The antibody in this study covers a patch on a toxin from Pseudomonadota that is made up of a short helix, the loop after it, an exposed strand, and part of a second helix near the C-terminus. Nonpolar side chains lie between the helix and strand, with many acidic ones around them. All structures and outcomes here are computed, and none has been tested in the laboratory.

Target sequence: MGIGLAECAEAIREGRLLDQLESTNYPGQKIAVVEHNGYAFAVPYVENDEEIFLKTAFPSRKLTRKYLRN

Starting antibody variable domains: VH: QVQLVQSGAEVKKPGASVKVSCKASGYTFTSYQIHWVRQAPGQRLEWMGDIYSSSGNTGYNQKFKGRVTITRDTSASTAYMELSSLRSEDTAVYYCARQVGGSLDSWGQGTLVTVSS VL: DIVMTQSPLSLPVTPGEPASISCRSRQSLRIDGEPAYVAWYLQKPGQSPQLLIYKNSNRASGVPDRFSGSGSGTDFTLKISRVEAEDVGVYYCFQLLKRPPTFGGGTKLEIK

Structure prediction before any mutation:
């Protein structure tokens, strides 16, 4: 059920991104919504002109229902 | 024998809308994203947006700022792209393409949309 | 938006000779130290684009081994070891890491 940050990075490199959200609590931080094995993960990150830095990844039932429910 | 077959060419007046269809065959439609890319005469390819065929989740290029709507009908294995408030600079060939593993591996034949008064 | 700059814009080649096409991003594109993937497309006259190279260096199914791709963080190269008449068209590079995904400006390969 879990996903590692290396797998999150690969998903993003392959363009397997469900959405990109802004953080209201942390200016400059964004949240990638990544699908992994039918489940949606929230992946907070920051970026500069040259690199994207992933913070963590956690599963979300709410995001799974919103983006992956058919 | 993956195929993406698009609807035919359209001629539109400024201010109108156009909806282009992209019918998929030869693979499981709900397993892959569809992207829309356009090419104005003599210009580079320009990404417009994408859709997850299963969920209907979409992403858009902000250059179009709400003028583009991408949808799909899973029972018809068909994706749609609608561009509203047409301008002459929207004259282009519009392509759909399937994403596999970080690339656009199969492309539709293209749909010419001409916007003229 | 990430600008992918291709060179040359026009590339006349004698059949049987090699060709090399460059694609450069102004900035290194990385995610947790891993470089972005670049894809290469050929658009033959009057046709839709077709995938040649994905993930920097992998040939798509059915693409002859005279095509090869390579690249580092800002510099990516497509090479054709021996150009054939069927290779005529416009070549585009493409990145997907930063949204919106963007294409290079194109390189028109012609037989001289």
């Amino acid at each position: 059920m879990g996903i590692g940050l290396a797998e999150c990075a690969e998903a993003i490199r392959e363009g397997r991104l469900l959405d990109q959200l802004e953080s209201t609590n942390y200016p400059g931080q964004k949240i990638a919504v990544v699908e992994h094995n039918g489940y949606a993960f929230a992946v907070p990150y920051v970026e500069n002109d040259e690199e994207i830095f992933l913070k963590t990844a956690f599963p979300s039932r709410k995001l799974t229902r919103k983006y992956l429910r058919n | 024998q993956v195929q993406l077959v698009q609807s035919g060419a359209e001629v539109k007046k400024p201010g109108a809308s156009v909806k282009v269809s992209c019918k998929a065959s030869g693979y499981t439609f709900t397993s892959y994203q569809i992207h829309w890319v356009r090419q104005a005469p003599g210009q580079r390819l320009e990404w417009m947006g994408d859709i997850y065929s299963s969920s209907g989740n979409t992403g858009y290029n902000q250059k179009f700022k709400g003028r583009v709507t991408i949808t799909r009908d899973t029972s018809a294995s068909t994706a749609y792209m609608e561009l509203s408030s047409l301008r002459s600079e929207d004259t282009a060939v519009y392509y759909c393409a399937r994403q596999v593993g970080g690339s656009l591996d199969s492309w539709g034949q293209g749909t010419l949309v001409t916007v003229s008064s | 938006d990430i600008v992918m700059t291709q060179s040359p814009l026009s590339l006349p080649v004698t059949p049987g000779e090699p060709a090399s096409i460059s694609c450069r991003s102004r900035q290194s594109l990385r995610i947790d130290g891993e470089p972005a993937y670049v894809a290469w497309y050929l658009q033959k006259p009057g046709q839709s684009p077709q995938l040649l190279i994905y993930k920097n260096s992998n040939r798509a199914s059915g693409v002859p081994d005279r095509f090869s791709g390579s690249g580092s963080g800002t510099d990516f190269t497509l090479k054709i070891s021996r150009v054939e008449a069927e290779d005529v068209g416009v070549y585009y590079c493409f990145q997907l890491l930063k949204r919106p995904p963007t294409f290079g400006g194109g390189t028109k390969l012609e037989i001289k």

Numbering runs sequentially along each chain and follows no antibody scheme. At the start, light-chain CDR-L1 pairs its backbone with the target strand at I52 and sets its I31 among target A9, I12, R13, I52 and L54. CDR-L3 reaches target E47, while the heavy chain meets target E14, G15, L18, Y67 and L68. Each round is compared with the baseline, the best design so far.

## Round 1: Neighbours in CDR-L1

The light-chain substitutions L to R at position 29 and R to L at position 30 are predicted to be deleterious. The new R29 forms a salt bridge with target E47 and a hydrogen bond to the target N48 backbone, where leucine only grazed target E50. However, light-chain K98 loses its own bridge to E47, and L30 cannot keep the one to target E51. The added arginine may simply displace an existing partner. The starting design remains the baseline.

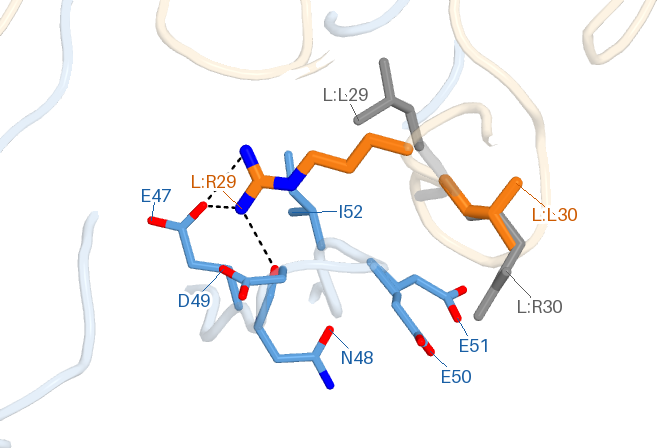
Light-chain L to R at position 29 and R to L at position 30 near target E47 and E51, with old side chains gray, new ones orange and target residues blue. Throughout, dashed lines are the polar contacts of just the one model drawn; some don't hold up in repeat predictions, and the text doesn't count them.

## Round 2: Glycines and CDR-L3

Heavy-chain G to N at position 102 joins light-chain G to D at position 33, L to A at position 96 and K to E at position 98. Predicted affinity falls sharply, and no reliable complex emerges. Light-chain K98 paired with target E47, so reversing its charge plausibly causes repulsion. Both glycines made backbone hydrogen bonds, and light-chain L96 rested on target G15, so any of the four could contribute.

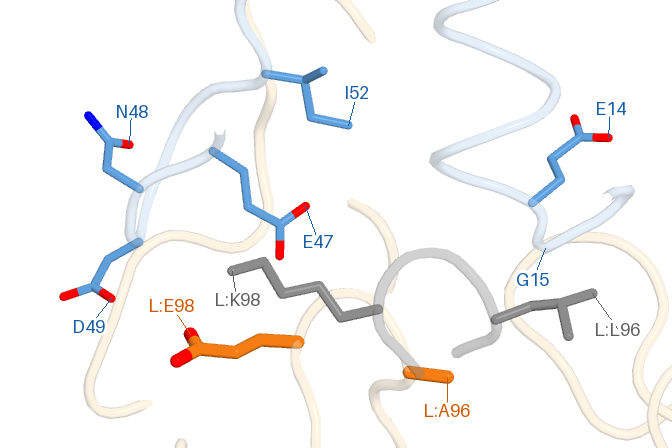
Light-chain K to E at position 98 and L to A at position 96, with target E47 and G15.

## Round 3: Facing the helix

The light chain takes I to A at position 31, G to D at position 33, Y to W at position 37 and R to Y at position 99. The variant is a far poorer predicted binder, with an uncertain placement. Alanine would leave much of the space of light-chain I31 empty, while tryptophan may crowd the spot where Y37 lay against target E10, R13 and E14. Neither effect is isolated.

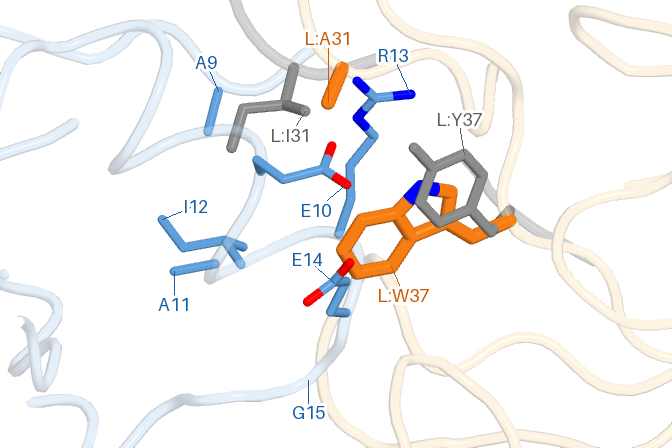
Light-chain I to A at position 31 and Y to W at position 37, overlaid on the baseline pose near target A9, I12 and R13.

## Round 4: Along the strand

With light-chain R to S at position 30 and D to E at position 32, the antibody is predicted to bind much worse. Both original residues bonded to the backbone of target I52. Serine gives up the charge pairing with target E51, and glutamate may reach too far to repeat aspartate's hydrogen bond to the target L54 backbone. Without a dependable pose, these remain inferences.

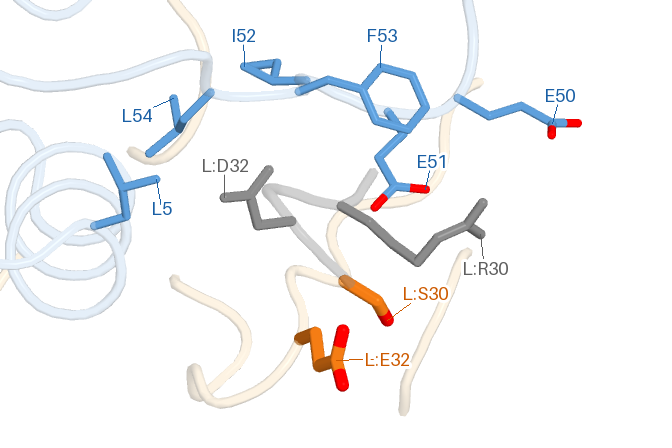
Light-chain D to E at position 32 and R to S at position 30, overlaid on the baseline pose beside target E51 to L54.

## Round 5: A proline and ring changes

Heavy-chain N to D at position 57, with light-chain I to P at position 31, Y to H at position 37 and L to F at position 96, is far inferior by the score. The complex is too uncertain to read. Proline could distort the strand-pairing loop while removing isoleucine's packing, though the residues facing target Y67, E10 and G15 change too.

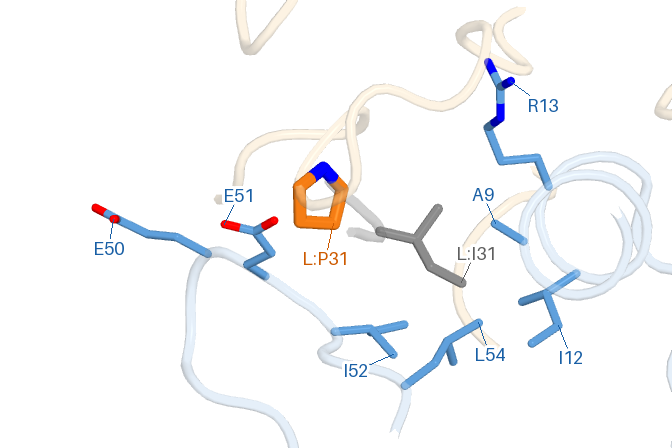
Light-chain I to P at position 31, overlaid on the baseline pose among target I12, I52 and L54.

## Round 6: Two basic side chains

Light-chain R to K at position 30 and L to R at position 97 are predicted to be strongly deleterious. Lysine keeps the positive charge, yet loses the salt bridge to target E51 and the backbone bond to target E50. Arginine only brushes target I12 and I52, where leucine packed, probably because a charged group suits that nonpolar pair poorly. Light-chain E34 also loses its bridge to target R13.

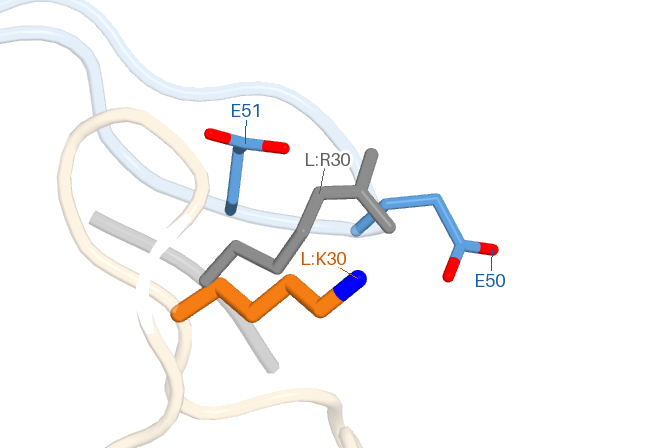
Light-chain R to K at position 30, with target E50 and E51.

## Round 7: Smaller heavy-chain residues

Heavy-chain Q to A at position 33 and N to S at position 57 are predicted to be neutral. Glutamine had only a marginal contact with target G15, which alanine drops, and serine lies against target Y67 as asparagine did. Neither original side chain seems essential, and the baseline is unchanged.

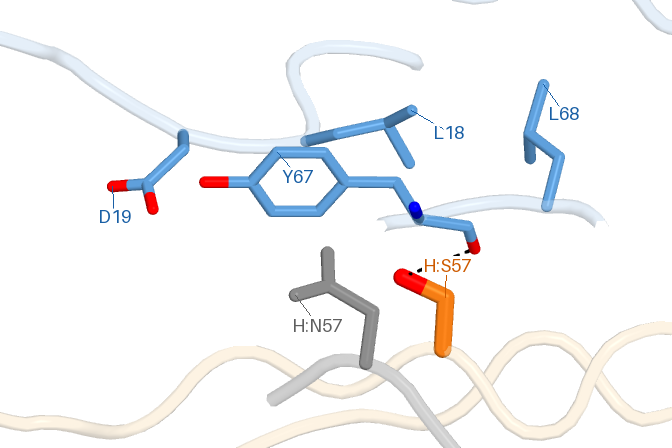
Heavy-chain N to S at position 57, with target L18, Y67 and L68.

## Round 8: Positions 32 and 99

Predicted affinity falls steeply with light-chain D to E at position 32 and R to Y at position 99, and no trustworthy pose results. Light-chain R99 scarcely met target L17, whereas D32 sat closely against the target strand. Glutamate at 32 has now appeared in two much poorer variants, which makes the longer acid a suspect, although it is never tested alone.

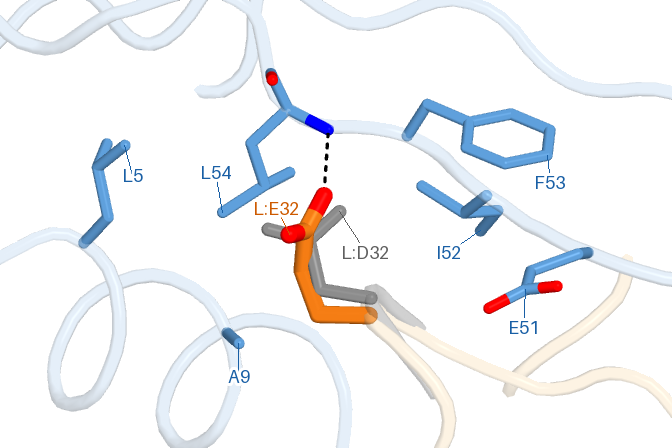
Light-chain D to E at position 32, with target E51, I52 and L54.

## Round 9: Charges near the helix end

Heavy-chain G to R at position 102 and light-chain Y to E at position 37 give a much poorer predicted binder that cannot be placed with confidence. Glycine bonded backbone to backbone with target E14, a close approach that may leave no room for arginine. Glutamate trades an aromatic ring for a negative charge beside target E10 and E14, probably inviting repulsion.

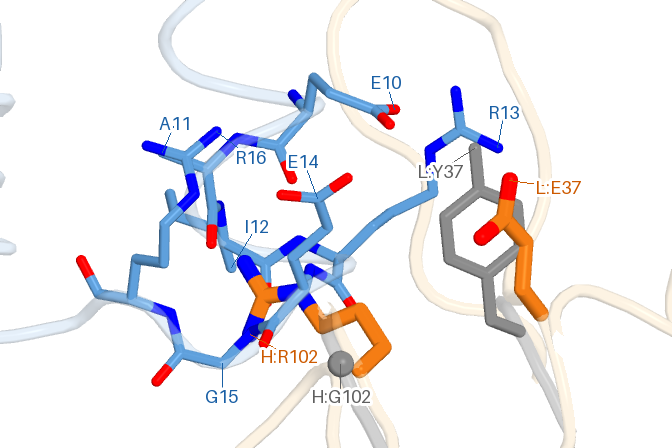
Heavy-chain G to R at position 102 and light-chain Y to E at position 37, overlaid on the baseline pose near target E10 and E14.

## Round 10: Positions 30 and 96

Light-chain R to H at position 30 and L to R at position 96 are predicted to bind far worse, with no credible pose. Histidine is shorter than arginine and mostly uncharged, so it is an unlikely salt-bridge partner for target E51. At 96, a long charged side chain replaces a leucine that fitted against target G15.

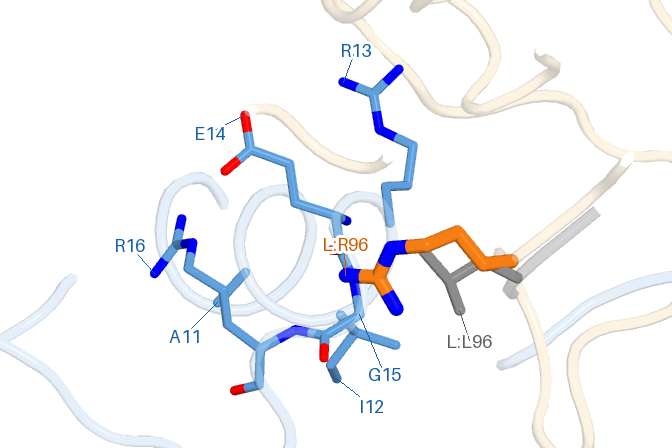
Light-chain L to R at position 96, overlaid on the baseline pose near target G15 and R16.

## Round 11: Around the CDR-L1 turn

Four light-chain substitutions come together: S to N at position 28, G to W at position 33, E to D at position 34 and L to H at position 96. The result is far inferior by the score, and its contacts cannot be trusted. Tryptophan may strain the turn where glycine bonded to target E51, and aspartate may fall short of the salt bridge to target R13.

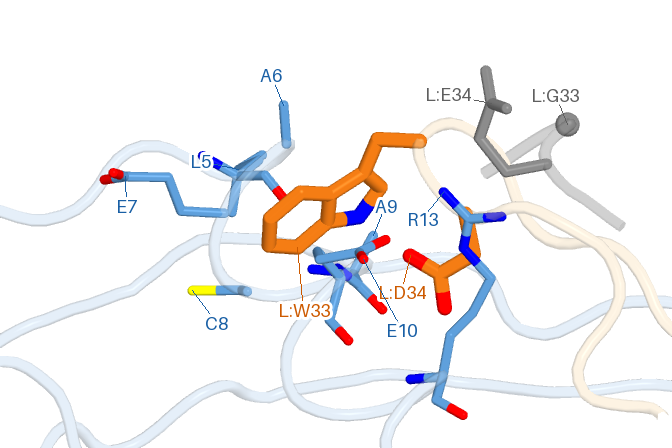
Light-chain G to W at position 33 and E to D at position 34, overlaid on the baseline pose near target A6, A9 and R13.

## Round 12: A tyrosine and a methionine

With heavy-chain N to Y at position 57 and light-chain D to M at position 32, predicted affinity rises. Tyrosine keeps the contact with target Y67. Methionine gives up the hydrogen bond to the target L54 backbone, but preserves the pairing with target I52 and extends its packing from L54 to target A9 and F53. An uncharged residue may suit this largely nonpolar spot better than an acid, although the tyrosine could share the credit. Light-chain E34 loses its bridge to target R13, yet the pair becomes the new baseline.

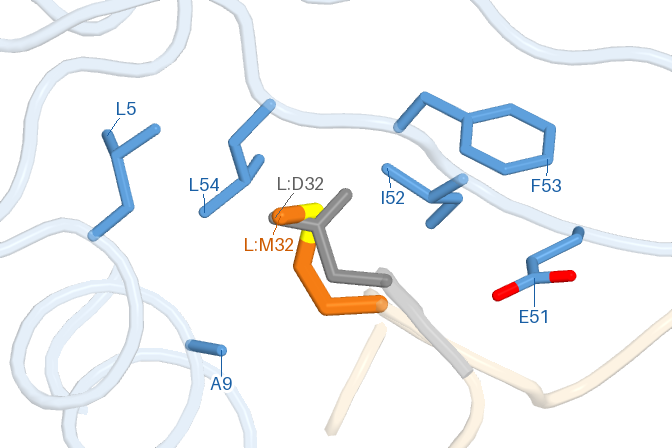
Light-chain D to M at position 32, with target A9, F53 and L54.

## Round 13: A hydroxyl and a glycine

Heavy-chain Y to F at position 52 and light-chain G to L at position 33 make a poorer predicted binder. Phenylalanine stays on target L18 but no longer reaches target E35, and leucine keeps the backbone hydrogen bond to target E51. These small differences do not clearly explain the decline. Glycine's flexibility may matter to the loop, and neither substitution is kept.

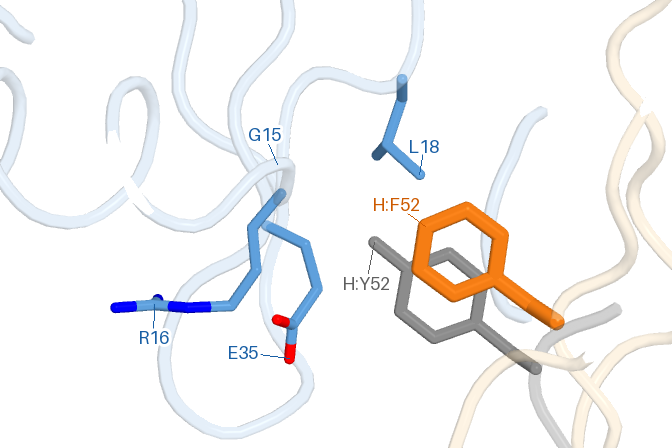
Heavy-chain Y to F at position 52, with target L18 and E35.

## Round 14: Aromatics in CDR-L1

Heavy-chain Y to V at position 57 accompanies light-chain R to Y at position 30, I to Y at position 31 and P to Q at position 35. The set is predicted to be severely deleterious, leaving the pose unresolved. Two large rings may not fit where arginine met target E51 and isoleucine nestled between helix and strand. Removing proline could also loosen the backbone that bonded to target R13.

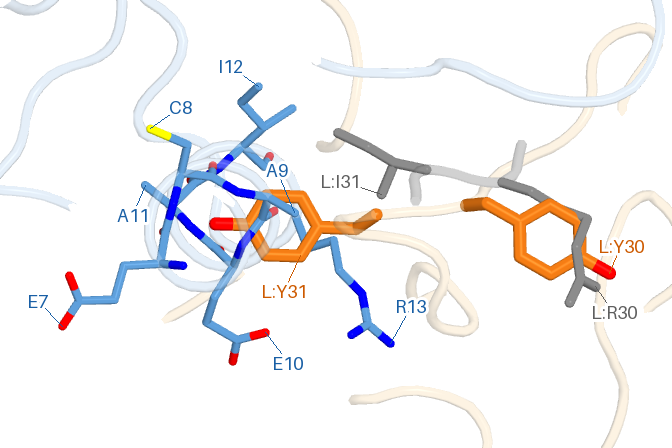
Light-chain I to Y at position 31 and R to Y at position 30, overlaid on the baseline pose near target A9, I12 and R13.

## Round 15: Aliphatic heavy-chain residues

Heavy-chain Y to L at position 52 and Q to V at position 99 are predicted to be beneficial. Leucine keeps the packing on target L18 but loses target E35, as phenylalanine did, so that loss alone probably does not explain round 13. Valine gives up a hydrogen bond to the target E14 backbone, while light-chain L97 gains packing on target I52. The contacts account for little of the gain. Both substitutions enter the baseline.

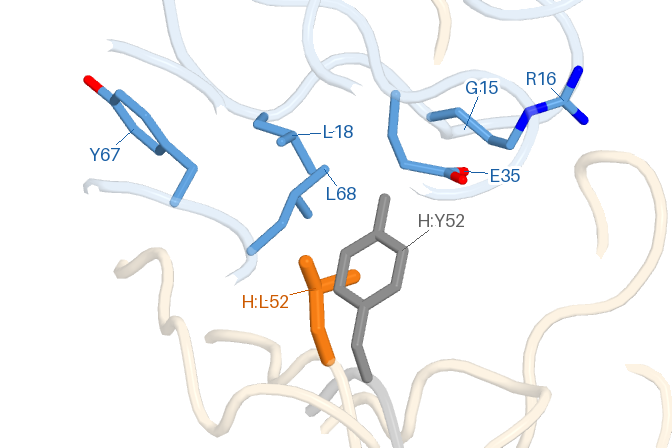
Heavy-chain Y to L at position 52, with target L18, E35 and Y67.

## Round 16: CDR-H3 and CDR-L1

Heavy-chain V to S at position 100 and G to S at position 101, with light-chain M to V at position 32 and Y to F at position 37, are predicted to bind better. The pose shifts, and both serines lightly touch target R13. Valine retains the backbone pairing with target I52 but packs on target E51, leaving methionine's nonpolar partners. Phenylalanine lacks the hydroxyl that bonded to target E10, and settles on target A9, I12 and R13.

Heavy-chain L52 and V99 gain packing on target E35 and E14 respectively, while heavy-chain S55 releases target Y67 and L68. The benefit may lie in this overall reseating, and no single substitution can claim it. All four are kept.

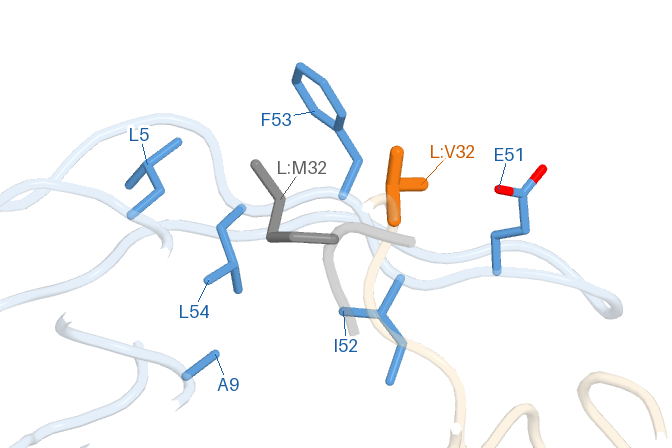
Light-chain M to V at position 32, with target E51, I52 and L54.

## What the predictions favor

The round 16 design is the best overall, with a confidently modelled interface and a far better predicted affinity than the start. It carries heavy-chain L52, Y57, V99, S100 and S101, and light-chain V32 and F37.

Final sequence: VH: QVQLVQSGAEVKKPGASVKVSCKASGYTFTSYQIHWVRQAPGQRLEWMGDILSSSGYTGYNQKFKGRVTITRDTSASTAYMELSSLRSEDTAVYYCARVSSGSLDSWGQGTLVTVSS VL: DIVMTQSPLSLPVTPGEPASISCRSRQSLRIVGEPAFVAWYLQKPGQSPQLLIYKNSNRASGVPDRFSGSGSGTDFTLKISRVEAEDVGVYYCFQLLKRPPTFGGGTKLEIK

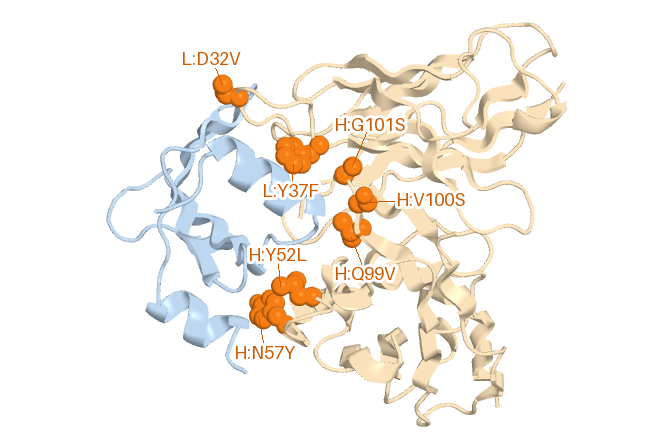
The whole final complex, with the target pale blue, the antibody pale orange and side chains that differ from the start as orange spheres.

Since substitutions always come in groups, preferences at single positions are inferred. The predictions favor a CDR-L1 whose light-chain positions 30 and 32 pair with the backbone of target I52, with an uncharged residue at 32. Nonpolar light-chain residues cover the surface between helix and strand: I31 on target I52 and L54, L97 on target I12 and I52, and F37 on target A9 and I12. Around them, light-chain R30, K98 and E34 supply opposite charges to target E51, E47 and R13. Heavy-chain L52 and Y57 add aliphatic and aromatic packing on target L18 and Y67.

The predictions disfavor acids facing target E10, E14 or E47, a longer acid at light-chain 32, and a charge at light-chain 97. Every variant that replaces light-chain R30, I31, G33 or L96, or heavy-chain G102, is a poorer predicted binder, so these are the residues to preserve first.